# Reading a nanobody interface on a ferric siderophore reductase domain

The surface this nanobody covers is built mostly from helices and loops, with hydrophobic and aromatic side chains set among arginines, lysines and a scattering of acids. It belongs to a ferric siderophore reductase C-terminal domain-containing protein from Bacillales.

Target sequence: MNLEQYRIEKQHGREGVPIKQLENPEVIAEVVGRYARVSDIKLESTAASLVMKRYAVMTAAAALEYYGLYEGKKDWLKEAAFHFDHFVLLEGDQMPDMDRDWKTVVFAEHLTPMVHHFSKTCKIPQRILWENIAVRMQAVFRKKAAEYPQEQLEALFIEITDPEAEWTGVDTNPFTKYLQRPESWDVIPVRETCCRLYQIKEGQEQPYCGNCPLR

Starting nanobody: EVQLVESGGGVVQPGGSLRLSCAASGFTFEYYLMYWYRQAAGIERELIASIFPNGSTNYVDSVKGRFTISRDNSENTMYLQMNSLRAEDTGLYYCASNDLLGLSSVPVWDVYWGQGTLVTVSS

Backbone model:
Amino acid sequence: MNLEQYRIEKQHGREGVPIKQLENPEVIAEVVGRYARVSDIKLESTAASLVMKRYAVMTAAAALEYYGLYEGKKDWLKEAAFHFDHFVLLEGDQMPDMDRDWKTVVFAEHLTPMVHHFSKTCKIPQRILWENIAVRMQAVFRKKAAEYPQEQLEALFIEITDPEAEWTGVDTNPFTKYLQRPESWDVIPVRETCCRLYQIKEGQEQPYCGNCPLR
Amino acid sequence: EVQLVESGGGVVQPGGSLRLSCAASGFTFEYYLMYWYRQAAGIERELIASIFPNGSTNYVDSVKGRFTISRDNSENTMYLQMNSLRAEDTGLYYCASNDLLGLSSVPVWDVYWGQGTLVTVSS
């Protein structure tokens, strides 16, 4: 399985922001602010939404296939860094075998604190950030439906959406609500929250994302 | 559908110049983060330059000062001007795109690749 499809690359002497720093409010403000500037986005809350939506590809989506379907064993998140200049995740130099539940490592220990601090720092509801992650996870099922057994895909979906899940790091599993089961994997569901893409520019030609409830 | 087509590769002497082009179609080009990668024989493909929607650019150290990435959003085309070429610049050059804002009608990870254009720097 090729992690480069998820914007994960080897370091090759490059440096980035250690991913554990992406829950630090000052680091969040710097990353989101820079993203807003390079993309001509006026609202930092909109920029924060879109940063999380893109970051979910290289984290939640990548992990869902690598650990959940491919059954890979390497902890490529250990000492991983976010390289803003090329907008990629740099995998750590040392990748020990994952010896814990990968869902706990990816969510409770990384994305969940990040959602909390993004929400507080950038004044954006957590539900938008959670659904941004869910949309990217949904895309894995759609894109990979032909590459893995149907029963494996179904079992993983049930596991991820389990309302009794203990690996999320929050009281109520957000994926029970936001990771929708479509009638077939190739259907693109309409999301419950707006990712705020339509707010990136003032003027007459504001774009809507492919899952937008406002269209 | 989505297509990226590189052109402008060729054979050039050390110290020479080439200009690569990447013609894009099938997406709203102006909102995409665009990249140039290169691959020398027997080596993994490496990212060498990127350009954000607002025109901000980034380069790896080995090409800084010699290569210039640019874009023309009205022509849906990205360019790489390569000056002061060296033998170690020889390789297959790829353009790639990232749907940075998630505008694609296909809401998945949005990295598309061209087929590559060959650059040979030889004396």

Every structure and binding effect here comes from computation, not experiment. Numbering runs sequentially along each chain, without an antibody scheme, and residues are the binder's unless labelled as the target's. Each round alters the template, the best design so far, and its changes carry forward only if predicted binding improves.

## Round 1

Q: S50R with S105N: good idea or bad idea for binding?

A: Bad idea; predicted binding drops sharply. In the template, S50 hydrogen-bonds to the backbone of target D85, while S105 grazes target I188. Arginine may be too bulky, but the variant has no reliable pose to inspect.

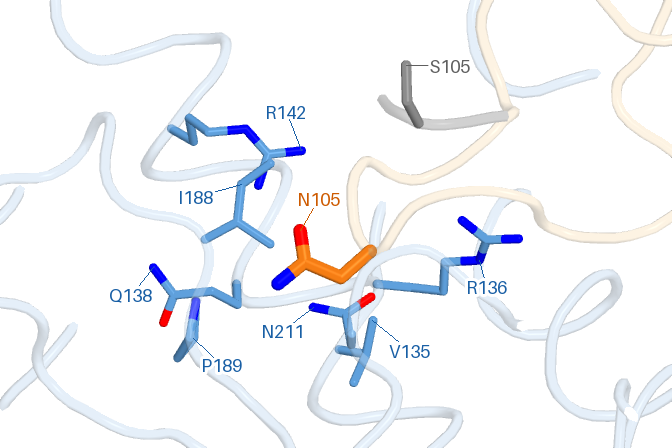
S105N laid onto the earlier pose near target R142 and I188, with the old side chain gray, the new orange and target residues blue. Only one of the repeated predictions is pictured each time, with dashes for its possible hydrogen bonds; the description keeps to bonds found in a majority of the models.

## Round 2

Q: Should I worry that S105P and P107Y might wreck binding?

A: No, they should enhance it, and both enter the template. In CDR3, P105 rests against target I188 and G210 and makes a backbone hydrogen bond to target R142. Y107 gives up the old proline's contacts in that area, so the loop seems to shift its grip.

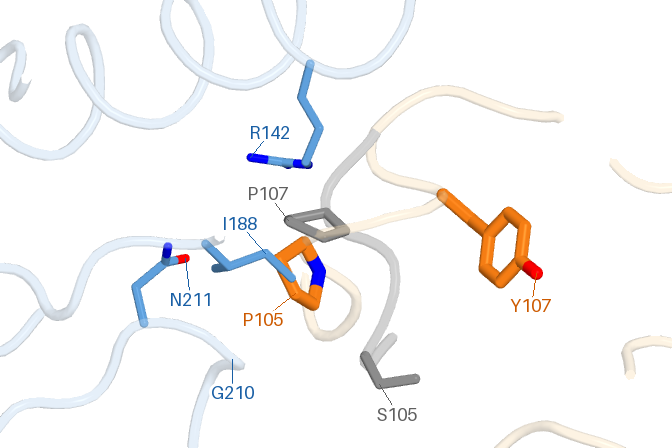
S105P and P107Y near target R142, I188 and G210, with the old binder laid onto the new pose.

## Round 3

Q: Do P53Y and D110Q favour binding or disfavour it?

A: They strongly disfavour it, by prediction. Y53 reaches target S39 and D40, but neighbouring N54 loses its backbone hydrogen bond with target V38. Proline may help shape CDR2. Position 110 makes no steady contact before or after.

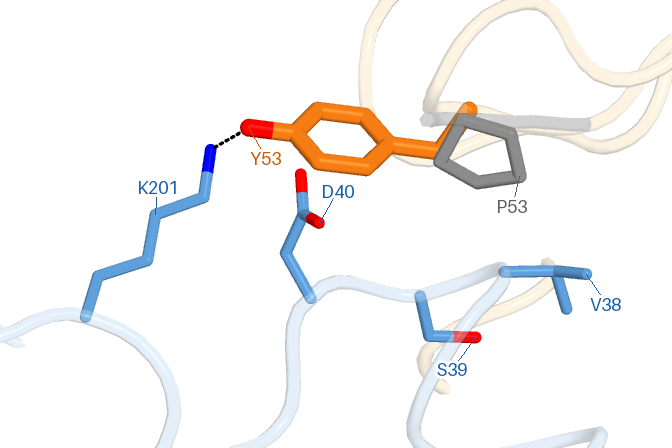
P53Y beside target V38, S39 and D40.

## Round 4

Q: Are F52S and L100F a good idea for binding?

A: No; predicted affinity plunges, and no convincing pose emerges. The template's F52 lies against target V38, F84 and D85, and L100 against target Y35 and F87. Serine may leave a hole in this largely hydrophobic patch, while phenylalanine may crowd it.

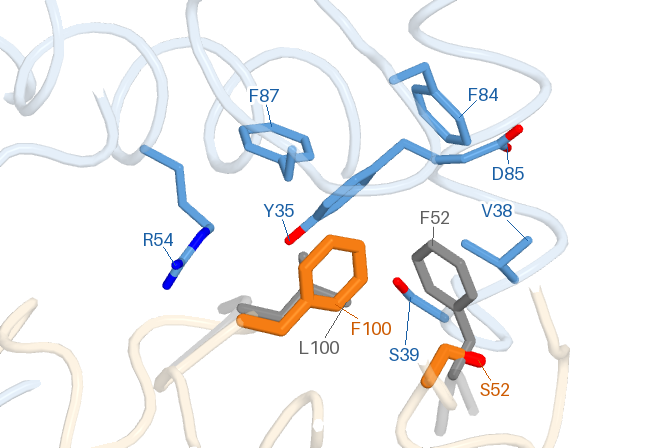
F52S and L100F among target Y35, V38, F84 and F87.

## Round 5

Q: Could P53S and N54V damage binding?

A: Yes, it is predicted to worsen greatly. S53 gains a hydrogen bond to the backbone of target V38. Valine, however, keeps only packing, losing N54's hydrogen bonds to the backbone of target R37 and V38, probably a poor trade.

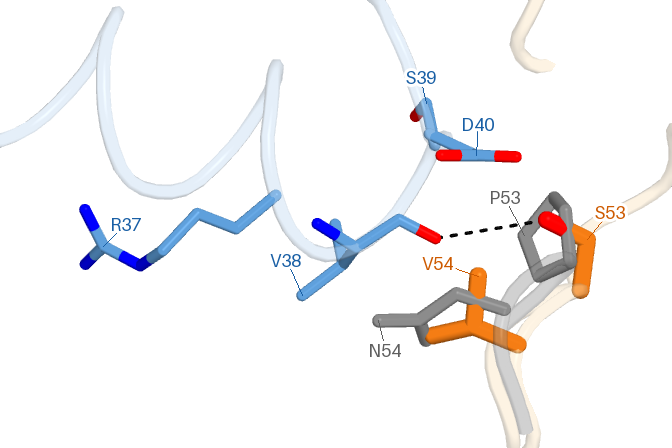
P53S and N54V along target R37, V38 and S39.

## Round 6

Q: Do Y31K and L101F help binding or hinder it?

A: They are expected to hinder it. F101 reaches further, to target I41, L50 and I200. In CDR1, though, lysine gives up tyrosine's packing against target I200 and P207, and E30 loses its salt bridge to target K201, which may outweigh the gain.

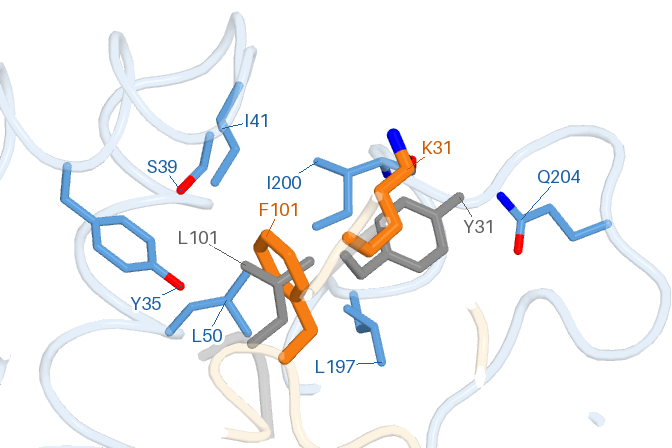
Y31K and L101F near target I41, L197 and I200.

## Round 7

Q: S56P plus D99G: good move or bad?

A: Bad; computed binding falls steeply, leaving the pose uncertain. Beforehand, S56 brushes target V38 and D99's backbone hydrogen-bonds to target R54. Proline restricts a backbone and glycine loosens it, so either could upset its loop.

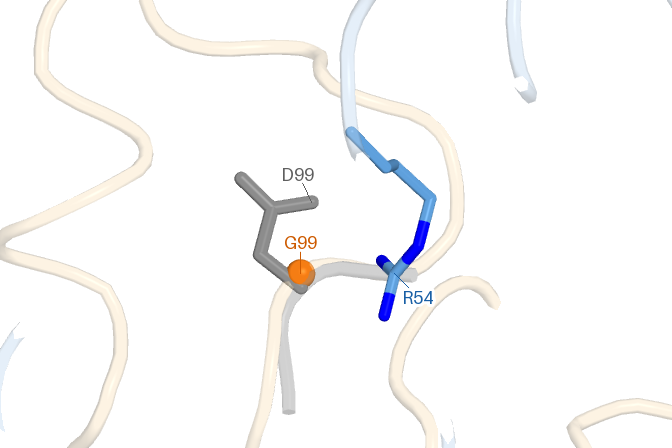
D99G beside target R54.

## Round 8

Q: Should I be nervous about S50G and V108L?

A: No, predicted binding holds about steady, so the template stays. Glycine loses a faint touch on target D85. Leucine keeps valine's contact with target R136 and adds target Y6, A139 and V140. The effects may be small, or may cancel.

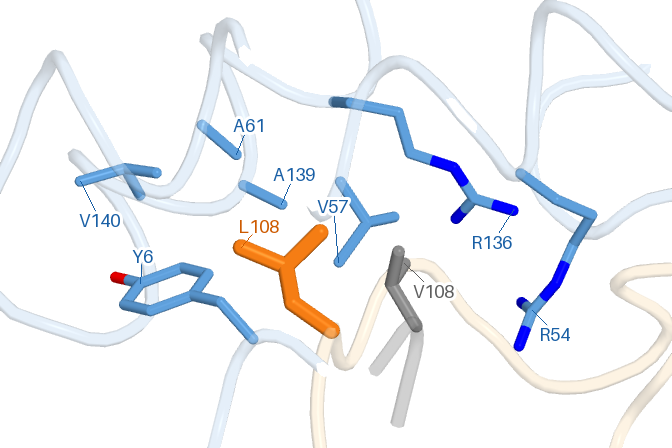
V108L among target Y6, R136, A139 and V140.

## Round 9

Q: Do L33K and Y35K favour binding or disfavour it?

A: They heavily disfavour it in the model, which finds no dependable pose. The binder's Y35 had hydrogen-bonded to target R7 and the backbone of target H86, with L33 close by. Lysines probably sit poorly so near an arginine.

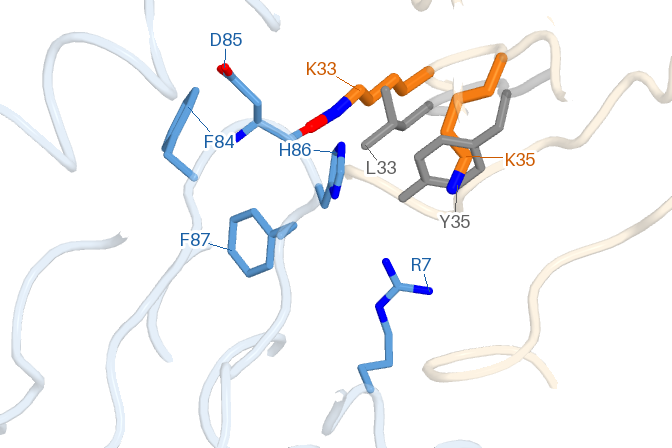
L33K and Y35K near target R7, H86 and F87.

## Round 10

Q: L100I with V108D: good idea or bad idea?

A: Good idea; predicted affinity rises, and both join the template. I100 keeps the backbone hydrogen bond to target Y35 and the packing against target F87. D108 turns simple contact with target R136 into a salt bridge, while W109 gains packing against target A61 and R136. Charge pairing plausibly helps, though neither change is tested alone.

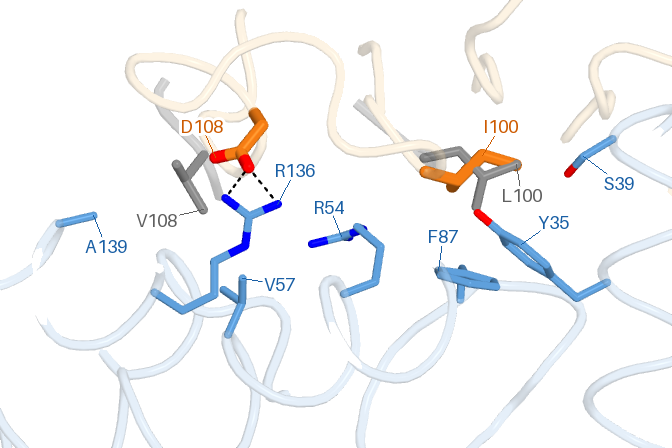
L100I and V108D with target Y35, F87 and R136.

## Round 11

Q: Might L101Y and L103I hurt binding?

A: Yes, it is predicted to weaken. Y101 leaves target Y35 for target S39, I41, L197 and I200, and I103 retains target L197. Further along CDR3, P105 and V106 lose contacts with target I188 and K143, so fitting the ring may strain the loop.

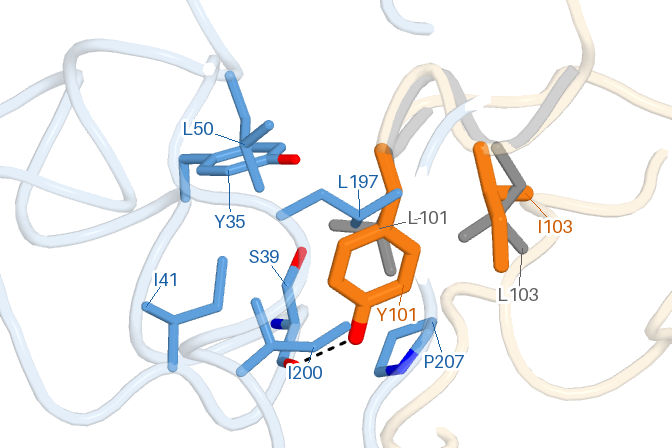
L101Y and L103I near target S39, L197 and P207.

## Round 12

Q: Do F52H and G102E work for binding or against it?

A: Strongly against it, the prediction says. H52 still meets target V38 and F84, and E102 forms salt bridges with target K53 and R136. Those contacts don't explain the drop, though losses at E30, Y31 and P105 suggest a shifted fit.

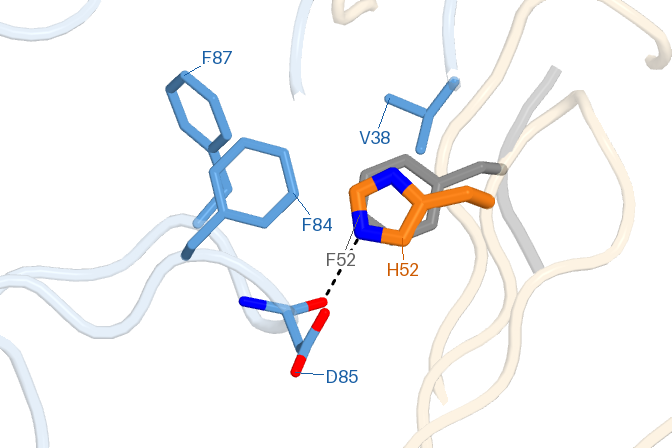
F52H beside target V38, F84 and D85.

## Round 13

Q: Y31G and L103V: good or bad for binding?

A: Bad; modelled binding drops. Glycine removes the ring that lay on target I200, and the shorter valine scarcely reaches target L197. E30 again loses target K201. This hydrophobic patch is probably left underfilled.

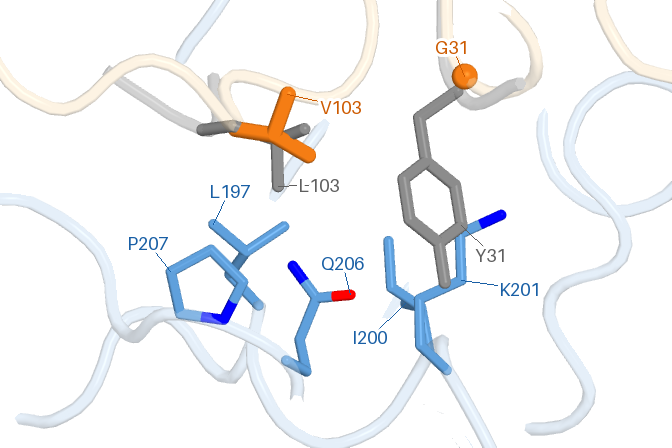
Y31G and L103V facing target L197, I200 and K201.

## Round 14

Q: Are G102I and D110Q cause for concern?

A: Yes, binding is predicted to suffer badly. I102 presses against target K53 and R54, where glycine took little room. D110, by now salt-bridged to target K143, loses that pairing as glutamine, and D108 loses its bridge to target R136. Both crowding and lost charge could contribute.

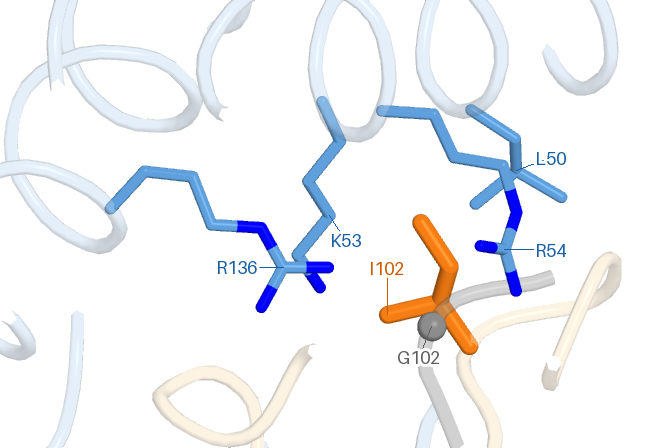
G102I beside target K53, R54 and R136.

## Round 15

Q: Do L103I and V106Y favour binding or disfavour it?

A: They favour it, by prediction, and the variant becomes the template. I103 sits against target L197 as leucine did. Y106 only skims target R142, and valine's backbone hydrogen bond to target K143 is gone. The contacts don't explain this gain.

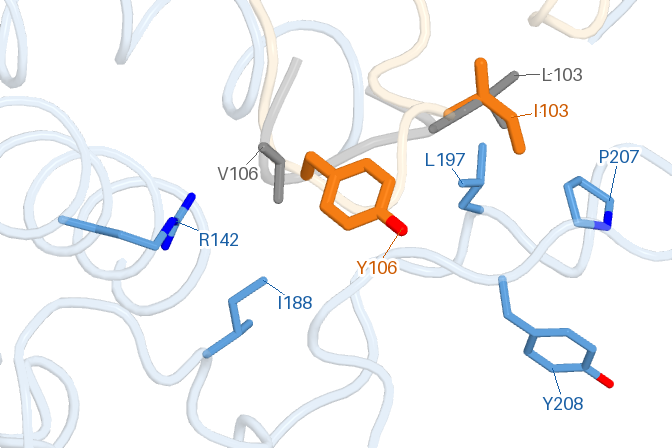
L103I and V106Y near target R142, I188 and L197.

## Round 16

Q: L33I with N54V: good idea or bad idea?

A: Bad idea; predicted binding falls a long way. I33 loses leucine's contact with target F87. V54 keeps its backbone pairing with target V38, but its side chain cannot hydrogen-bond to target R37. F52 and I100 also lose contacts with target aromatic rings.

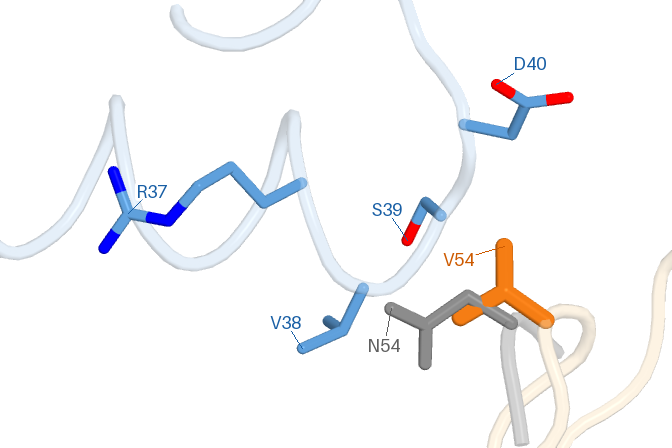
N54V alongside target R37, V38 and D40.

## Round 17

Q: Should I worry about Y31R and N54D?

A: Yes, binding is expected to worsen. R31 trades packing against target I200, K201 and P207 for a hydrogen bond to the backbone of target S39. D54 loses the bond to target R37's backbone, probably because aspartate lacks asparagine's donor group.

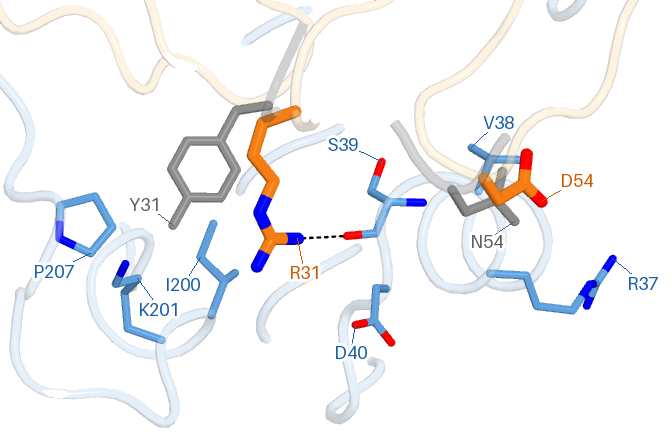
Y31R and N54D with target R37, S39 and I200.

## Round 18

Q: Do Y35W and F52K help binding or hinder it?

A: They are predicted to hinder it severely, with no trustworthy pose. Tryptophan is larger than tyrosine and lacks its hydroxyl, which may spoil the bonds to target R7 and H86. Lysine puts charge where a ring covered target V38 and F84.

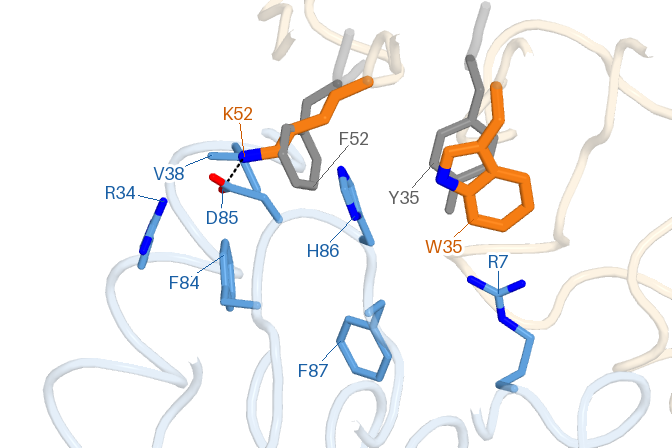
Y35W and F52K among target R7, V38, F84 and H86.

## What this target wants

The best design is the round 15 template, predicted to bind far better than the start, with a confidently modelled interface. It carries L100I, L103I, S105P, V106Y, P107Y and V108D, all in CDR3.

Final sequence: EVQLVESGGGVVQPGGSLRLSCAASGFTFEYYLMYWYRQAAGIERELIASIFPNGSTNYVDSVKGRFTISRDNSENTMYLQMNSLRAEDTGLYYCASNDILGISPYYDWDVYWGQGTLVTVSS

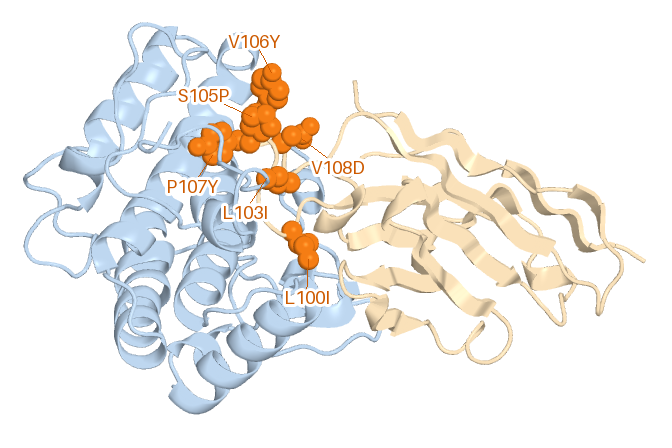
The final complex, target pale blue and binder pale orange, with side chains that differ from the start as orange spheres.

Because changes come in pairs, preferences at single positions are inferences. In CDR1 and CDR2, the predictions favour keeping Y31 against target I200 and P207, Y35 bonded to target R7 and H86, F52 over target V38 and F84, and N54 donating to the backbone of target R37. E30 supplies an acid for target K201.

In CDR3, they favour aliphatic side chains at 100, 101 and 103, facing target F87, Y35 and L197 respectively, along with glycine at 102 and proline at 105. W109, never varied, spreads its large ring across a patch including target Y6, V57 and A139. Acids at 108 and 110 appear to suit this basic region, although their salt bridges are not evident in the final model.

The predictions argue against removing the rings at 31 and 52, replacing Y35 or N54, enlarging 101 or 102, and adding lysine or arginine at the CDR1 and CDR2 positions tried. Extra local contacts alone are a poor guide, since several variants gain them, lose others elsewhere and are predicted to bind worse.